Q: The target is a Cyanovirin-N domain-containing protein from Alternaria sect. Alternaria.

Target sequence: MKLHFAISCLAIATTTQAASYWCKCTGGSDVDIAGITYSCCSNGVSIPNKGTLTGQFFNKHKDCVVDAGSPLDVTSNSFANCCRGDPRAKLNGAQCNPN

Starting minibinder: MPPLTDDELDELFYRVLRGAQRRGRGAEEYVERVLRRYMRRHPDLERRSRDKIAFLFRVAAAVAAAA

Co-folded model of the target and the binder:
């Protein structure tokens, strides 16, 4: 038996039981997507009222796995802002998916 | 056993992460079982992958708690 058993999604309150989100920048070359996703993942993205969220980058899949501590739409928007703001290429956003 | 390549390590951790997410309350036990098996065969795995291993257990704990 686990220490606490039936946690509905903490602050998210969704029917999706995600523990992580899988984020990737969109709208550019494969090289730019990989490099900028890596940068955003490693340096972190700014989550409103919560600070910086970093993740674990998976090189073969070119995605960033982050903690689902904030709602999906908030996390996705923050990642997208990082992707759009990178000076190397103007990517058009990001896609984050629950597990 | 020959060491896993970096690509093979990425694939292993990716599959373990997805597997943990699908297991619900058994997620921590699953991650521990799979990683223990691979560490026996690949003694360098823990040293090479400390951050990803820690992340996997954190995700597994969150999955188990939400189940």
């Amino acid at each position: 038996m686990k220490l606490h058993f039936a946690i509905s999604c903490l602050a998210i309150a969704t029917t999706t039981q995600a523990a992580s989100y899988w984020c990737k920048c969109t709208g550019g070359s494969d090289v730019d997507i990989a490099g900028i996703t890596y940068s955003c993942c490693s340096n972190g993205v700014s989550i409103p009222n919560k600070g910086t969220l970093t993740g674990q980058f998976f090189n073969k899949h070119k995605d960033c796995v982050v903690d689902a501590g904030s709602p999906l739409d908030v996390t996705s928007n923050s990642f997208a802002n990082c992707c759009r703001g990178d000076p190397r290429a103007k990517l058009n956003g990001a896609q984050c998916n629950p597990n | 056993m020959p060491p896993l390549t970096d690509d093979e390590l990425d694939e292993l951790f990716y599959r373990v992460l997805r597997g943990a997410q699908r297991r619900g309350r058994g997620a921590e036990e699953y991650v521990e079982r799979v990683l223990r098996r691979y560490m026996r065969r690949h003694p360098d795995l823990e040293r090479r992958s400390r951050d990803k291993i820690a992340f996997l257990f954190r995700v597994a704990a969150a999955v188990a708690a939400a189940a």

A: All structures and outcomes here come from computed predictions, not from measurements.

Q: Does Ala62 to Lys, in the binder's third helix, improve or worsen binding?

A: It is predicted to improve it. The starting design has no reliable docked arrangement, whereas Lys62 rests against the target's Ala19 and forms a salt bridge with its Asp67. That charge pairing probably helps anchor the helix. This becomes the running best.

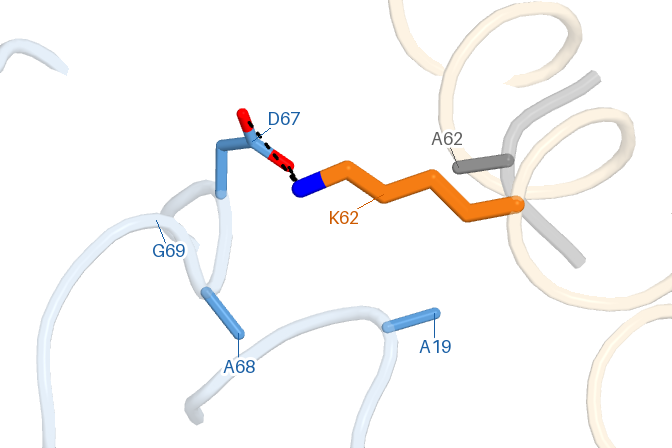
Ala62 to Lys near the target's Ala19 and Asp67, with the old side chain gray, the new one orange and target residues blue. Each close-up shows one of several predicted models, with close polar atoms joined by dashes; the discussion ignores those that don't recur across predictions.

Q: With Glu11 to Arg in the first helix, would the complex be more or less stable?

A: Less stable, the prediction says. Glu11 forms a salt bridge with the target's Lys60 and a hydrogen bond to its His61. Arginine leaves the docking uncertain, plausibly because it brings positive charge toward that lysine. Glu11 stays.

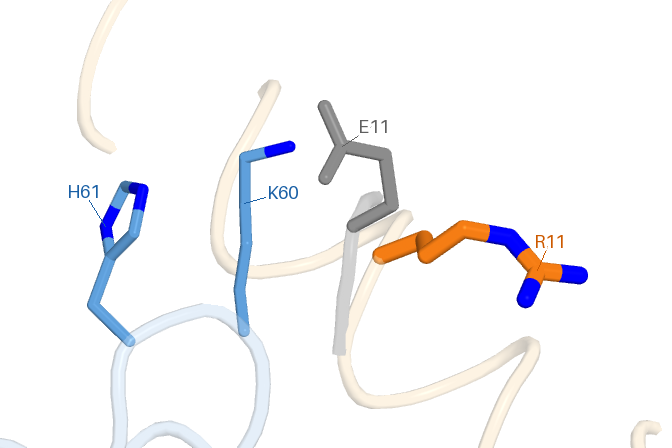
Glu11 to Arg, with the target's Lys60 and His61.

Q: Could Phe13 to Ile, also in the first helix, boost binding?

A: Yes, the predicted boost is large. Both side chains lie against the target's Phe58. The binder's Tyr14 gains a hydrogen bond to target Asp63, while its Asp10 loses one to target Asn59's backbone and its Glu11 loses the salt bridge. The smaller side chain may let the helix settle differently. Ile13 is kept.

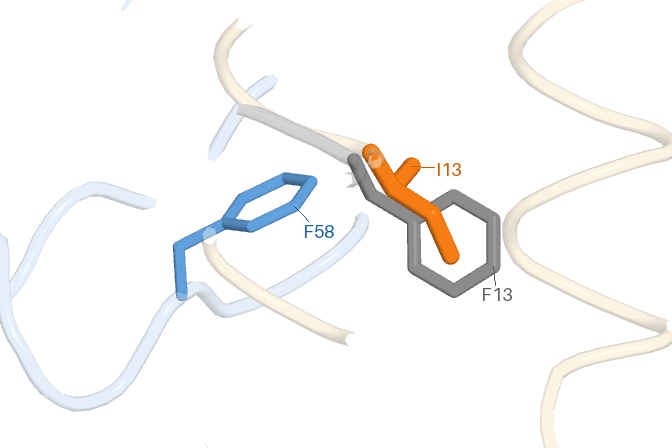
Phe13 to Ile, with the target's Phe58.

Q: Does Lys52 to Arg, in the third helix, compromise recognition?

A: Yes, severely, according to the prediction. Lys52 lies along the target's Gln56 and Phe58 and hydrogen-bonds to its Phe57 backbone. Arginine loses that bond and only grazes the neighbors, suggesting that positive charge is not enough and shape matters. Lys52 stays.

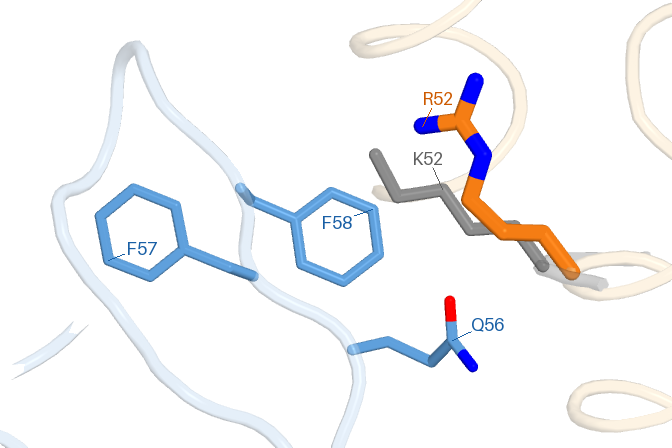
Lys52 to Arg, with the target's Gln56, Phe57 and Phe58.

Q: Does Leu17 to Ala, in the first helix, leave binding better or worse than the running best?

A: Far worse, as modelled. Leu17 nestles against the target's Trp22, Phe58 and Val65. Alanine is probably too short to cover this hydrophobic patch, and no dependable binding arrangement emerges. Leu17 stays.

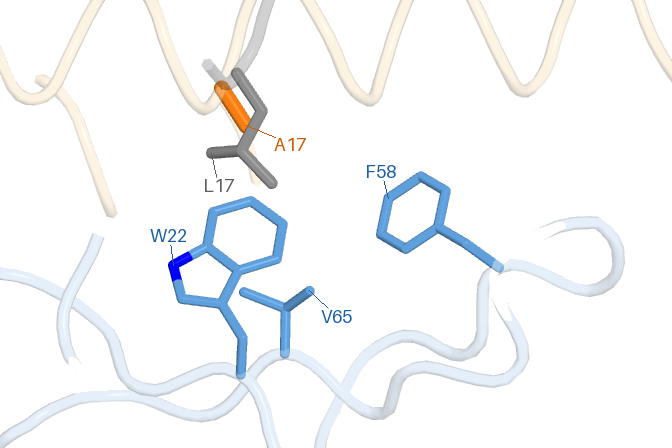
Leu17 to Ala, with the target's Trp22, Phe58 and Val65.

Q: How does Glu11 to Ile stack up against the running best?

A: Behind it on predicted binding. Isoleucine leans on the target's Lys60, and the binder's Asp10 regains its backbone hydrogen bond, but the bond to target His61 goes. Together with the arginine result, this suggests that an acidic side chain suits the spot. Glu11 remains.

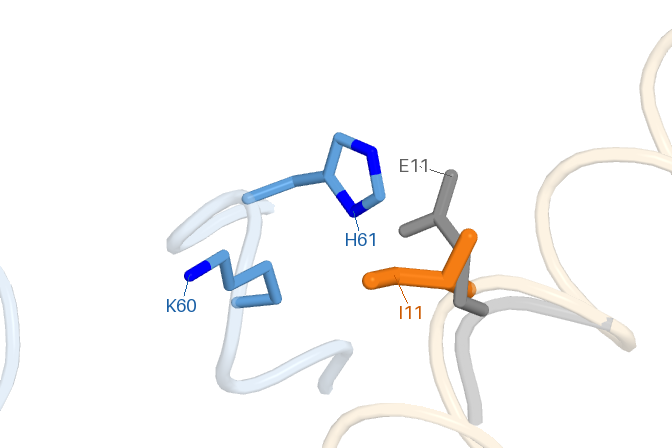
Glu11 to Ile, with the target's Lys60 and His61.

Q: Does Phe55 to Leu, in the third helix, improve or worsen binding?

A: Neither; the prediction looks neutral. Leucine keeps phenylalanine's contacts with the target's Gln56 and Val65 but no longer reaches its Val66. The salt bridge to target Asp67 passes from the binder's Lys62 to its Arg58. The ring appears dispensable, but with no gain, Phe55 stays.

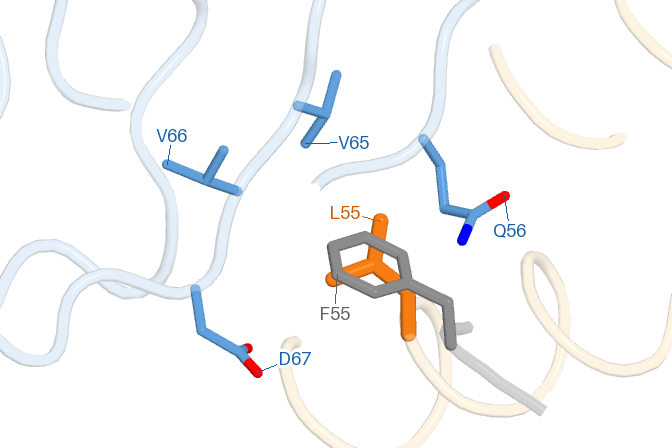
Phe55 to Leu, with the target's Gln56, Val65, Val66 and Asp67.

Q: Would Val59 to Ile, one turn further along, make the complex more or less stable?

A: More stable, by the computation. Valine only brushes the target's Ala19 and Ser20, while isoleucine sits firmly against them and Asp67. The binder's Arg58 also gains a salt bridge to that aspartate. The extra carbon likely fills a gap, and Ile59 carries forward.

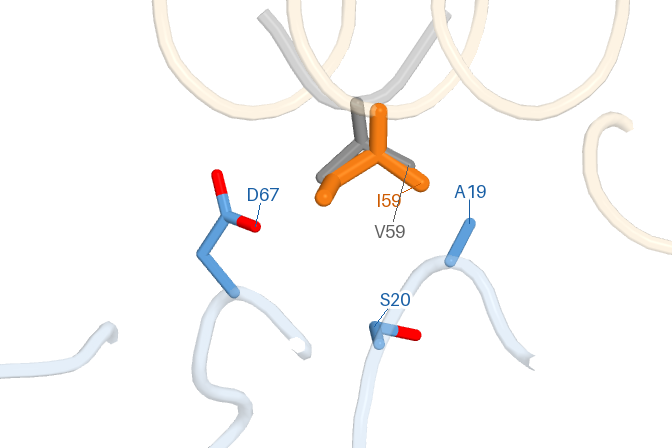
Val59 to Ile, with the target's Ala19, Ser20 and Asp67.

Q: Could Arg18 to Gln, in the first helix, strengthen binding?

A: No, predicted binding stays level. Either side chain rests on the target's Trp22, so the charge seems to contribute little. The running best keeps Arg18.

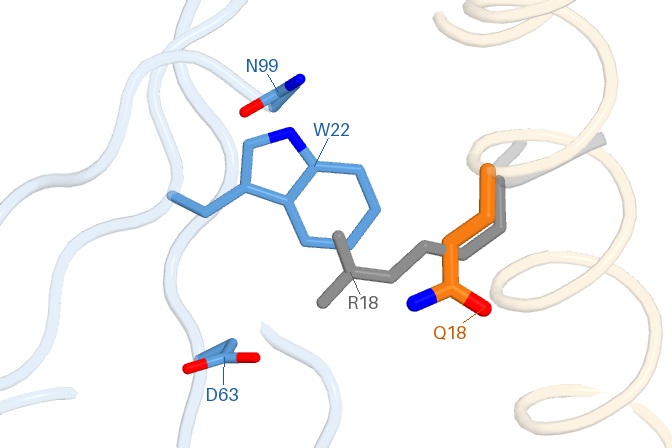
Arg18 to Gln, with the target's Trp22, Asp63 and Asn99.

Q: Does Lys62 to Arg compromise recognition?

A: Yes, recognition is predicted to suffer. Arginine still touches the target's Ala19 and pairs with its Asp67, but lacks the hydrogen bond lysine now makes to the Ala19 backbone. The binder's Arg58 also loses its salt bridge. Lysine's compact tip may fit this loop region better, and it stays.

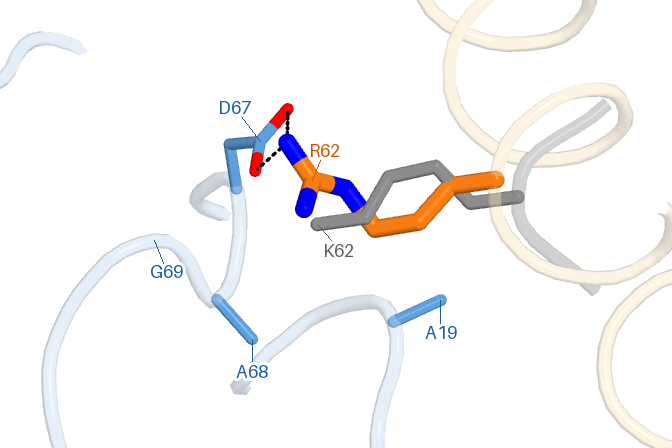
Lys62 to Arg, with the target's Ala19 and Asp67.

Q: Is binding better or worse with Gln21 to Val, in the first helix?

A: Better, in the model. Glutamine touches the target's Trp22 and hydrogen-bonds to its Ser20 and Asn99. Valine gives up those bonds and fits against Trp22 and Asn99. Compact nonpolar contact may be worth more here than polar bonds that compete with water. Val21 joins the running best.

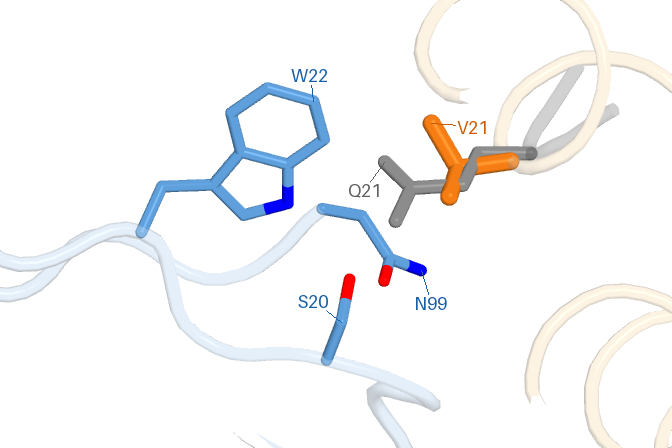
Gln21 to Val, with the target's Ser20, Trp22 and Asn99.

Q: How does Tyr14 to Phe, in the same helix, compare with the running best?

A: Far behind it in predicted binding. The ring still meets the target's Trp22, Phe58 and His61, but the hydrogen bond and contact with its Asp63 vanish. The binder's Lys62 also loses its bond to target Ala19's backbone. Only a hydroxyl is removed, so that group looks crucial. Tyr14 stays.

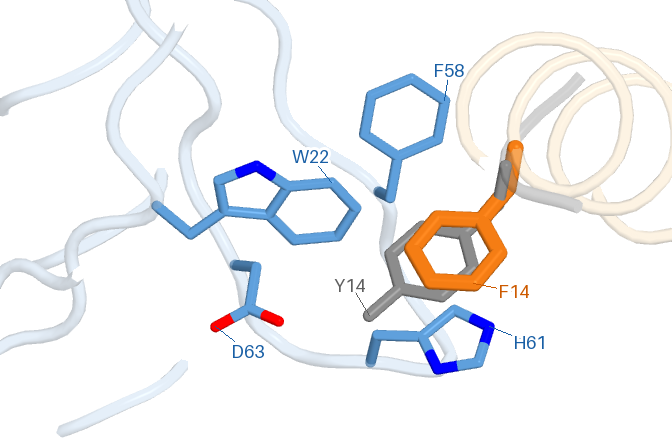
Tyr14 to Phe, with the target's Trp22, Phe58, His61 and Asp63.

Q: Does Lys62 to Leu improve or worsen binding?

A: It is expected to worsen it. In the running best, lysine hydrogen-bonds to the backbones of the target's Ala19 and Ala68 and pairs with its Asp67. Leucine can do neither and makes only glancing contact with Ala19 and Asp67. Lys62 remains.

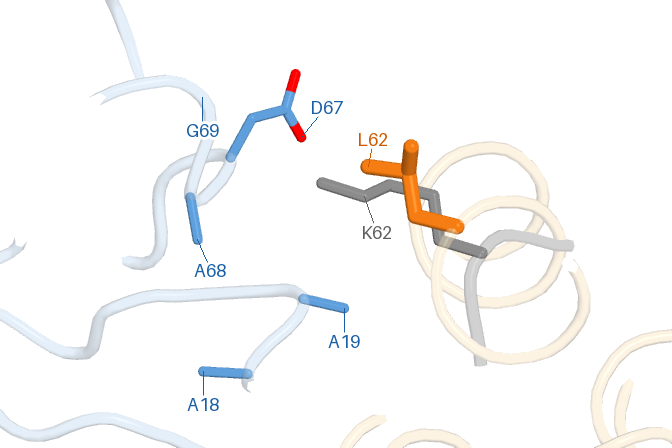
Lys62 to Leu, with the target's Ala19, Asp67 and Ala68.

Q: With Leu17 to Phe, would the complex be more or less stable?

A: Less stable, as computed. Phenylalanine meets the same target residues, Trp22, Phe58 and Val65, and the binder's Phe55 now reaches target Asp67. However, the binder's Tyr14 loses its hydrogen bond and contact with target Asp63, perhaps because the added bulk shifts the helix. Leu17 remains.

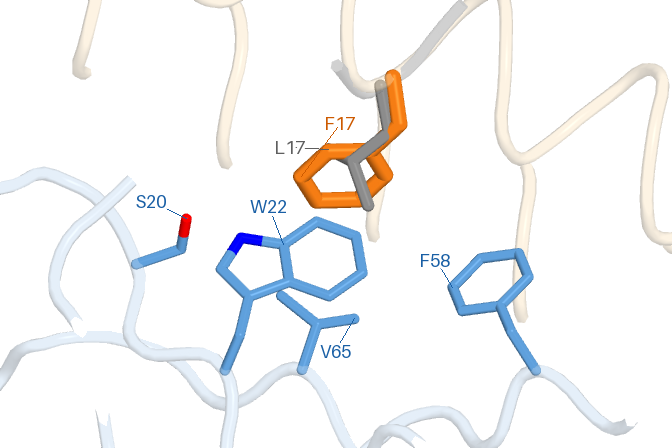
Leu17 to Phe, with the target's Trp22, Phe58 and Val65.

Q: Could Lys52 to Phe boost binding?

A: No, predicted binding falls sharply, and the binder's placement becomes uncertain. Phenylalanine cannot replace lysine's hydrogen bond to the target's Phe57 backbone. Arginine also lacks that bond, so a slender chain with a well-placed donor seems necessary. Lys52 remains.

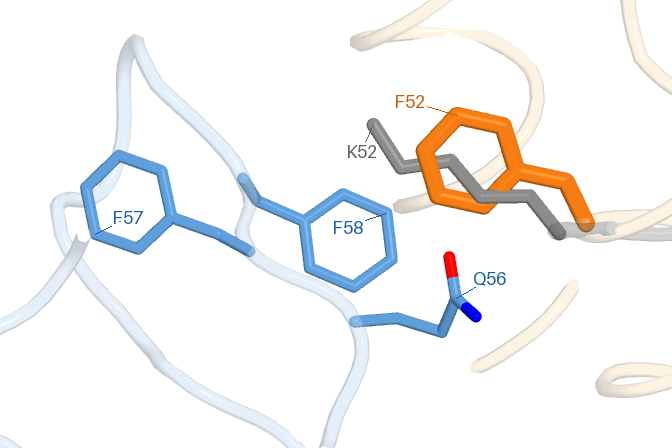
Lys52 to Phe, with the target's Gln56, Phe57 and Phe58.

Q: Does Tyr14 to Trp compromise recognition?

A: Yes, the model shows weaker recognition. Tryptophan keeps contact with the target's Phe58 and His61 but loses its Trp22 and Asp63. As with phenylalanine, the missing hydrogen bond to Asp63 is a likely cause. Tyr14 remains.

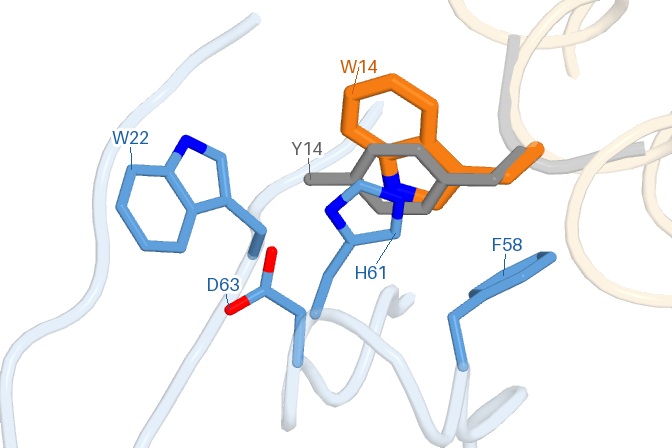
Tyr14 to Trp, with the target's Trp22, Phe58, His61 and Asp63.

Q: Does Val21 to Lys leave binding better or worse than the running best?

A: Worse, by prediction. Lysine keeps valine's contacts with the target's Trp22 and Asn99 and even adds a hydrogen bond to the Asn99 backbone, so the contacts alone don't explain the drop. Like glutamine, it is long and polar, which may suit this spot less. Val21 stays.

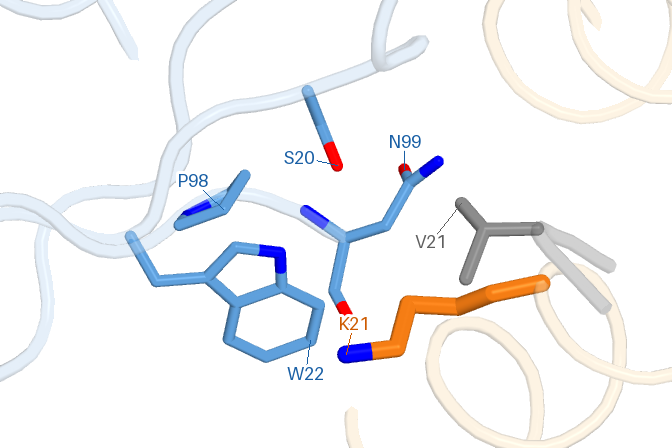
Val21 to Lys, with the target's Trp22 and Asn99.

Q: Which design comes out best overall?

A: The one combining Ala62 to Lys, Phe13 to Ile, Val59 to Ile and Gln21 to Val. It is predicted to bind far better than the start, with a confidently modelled interface.

Final sequence: MPPLTDDELDELIYRVLRGAVRRGRGAEEYVERVLRRYMRRHPDLERRSRDKIAFLFRIAAKVAAAA

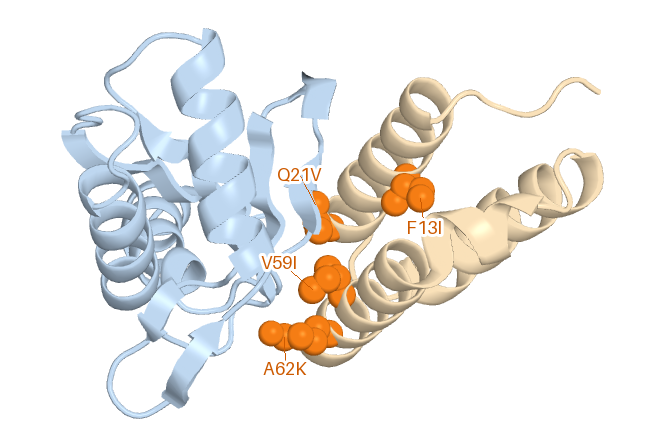
The whole final complex, with the target pale blue, the binder pale orange and side chains that differ from the start as orange spheres.

Q: What does this target want from a binder?

A: The predictions favor well-sized hydrophobic side chains on the target's Trp22, Phe58 and Val65 patch. The binder's first helix supplies Ile13, Leu17 and Val21 there, while Ile59 in its third helix fills the space by target Ala19 and Ser20.

They also favor precisely placed polar groups on the binder: Tyr14 for target Asp63, Glu11 for target His61, Lys52 for the target's Phe57 backbone, and Lys62 for target Asp67 and the nearby loop backbone. Binder positions 18 and 55 look more forgiving, accepting glutamine and leucine respectively.

The predictions argue against removing the Tyr14 hydroxyl, shrinking or enlarging Leu17, placing phenylalanine at 13, using long polar side chains at 21, or giving up the acid at 11. They also disfavor replacing Lys52 or Lys62, even with arginine.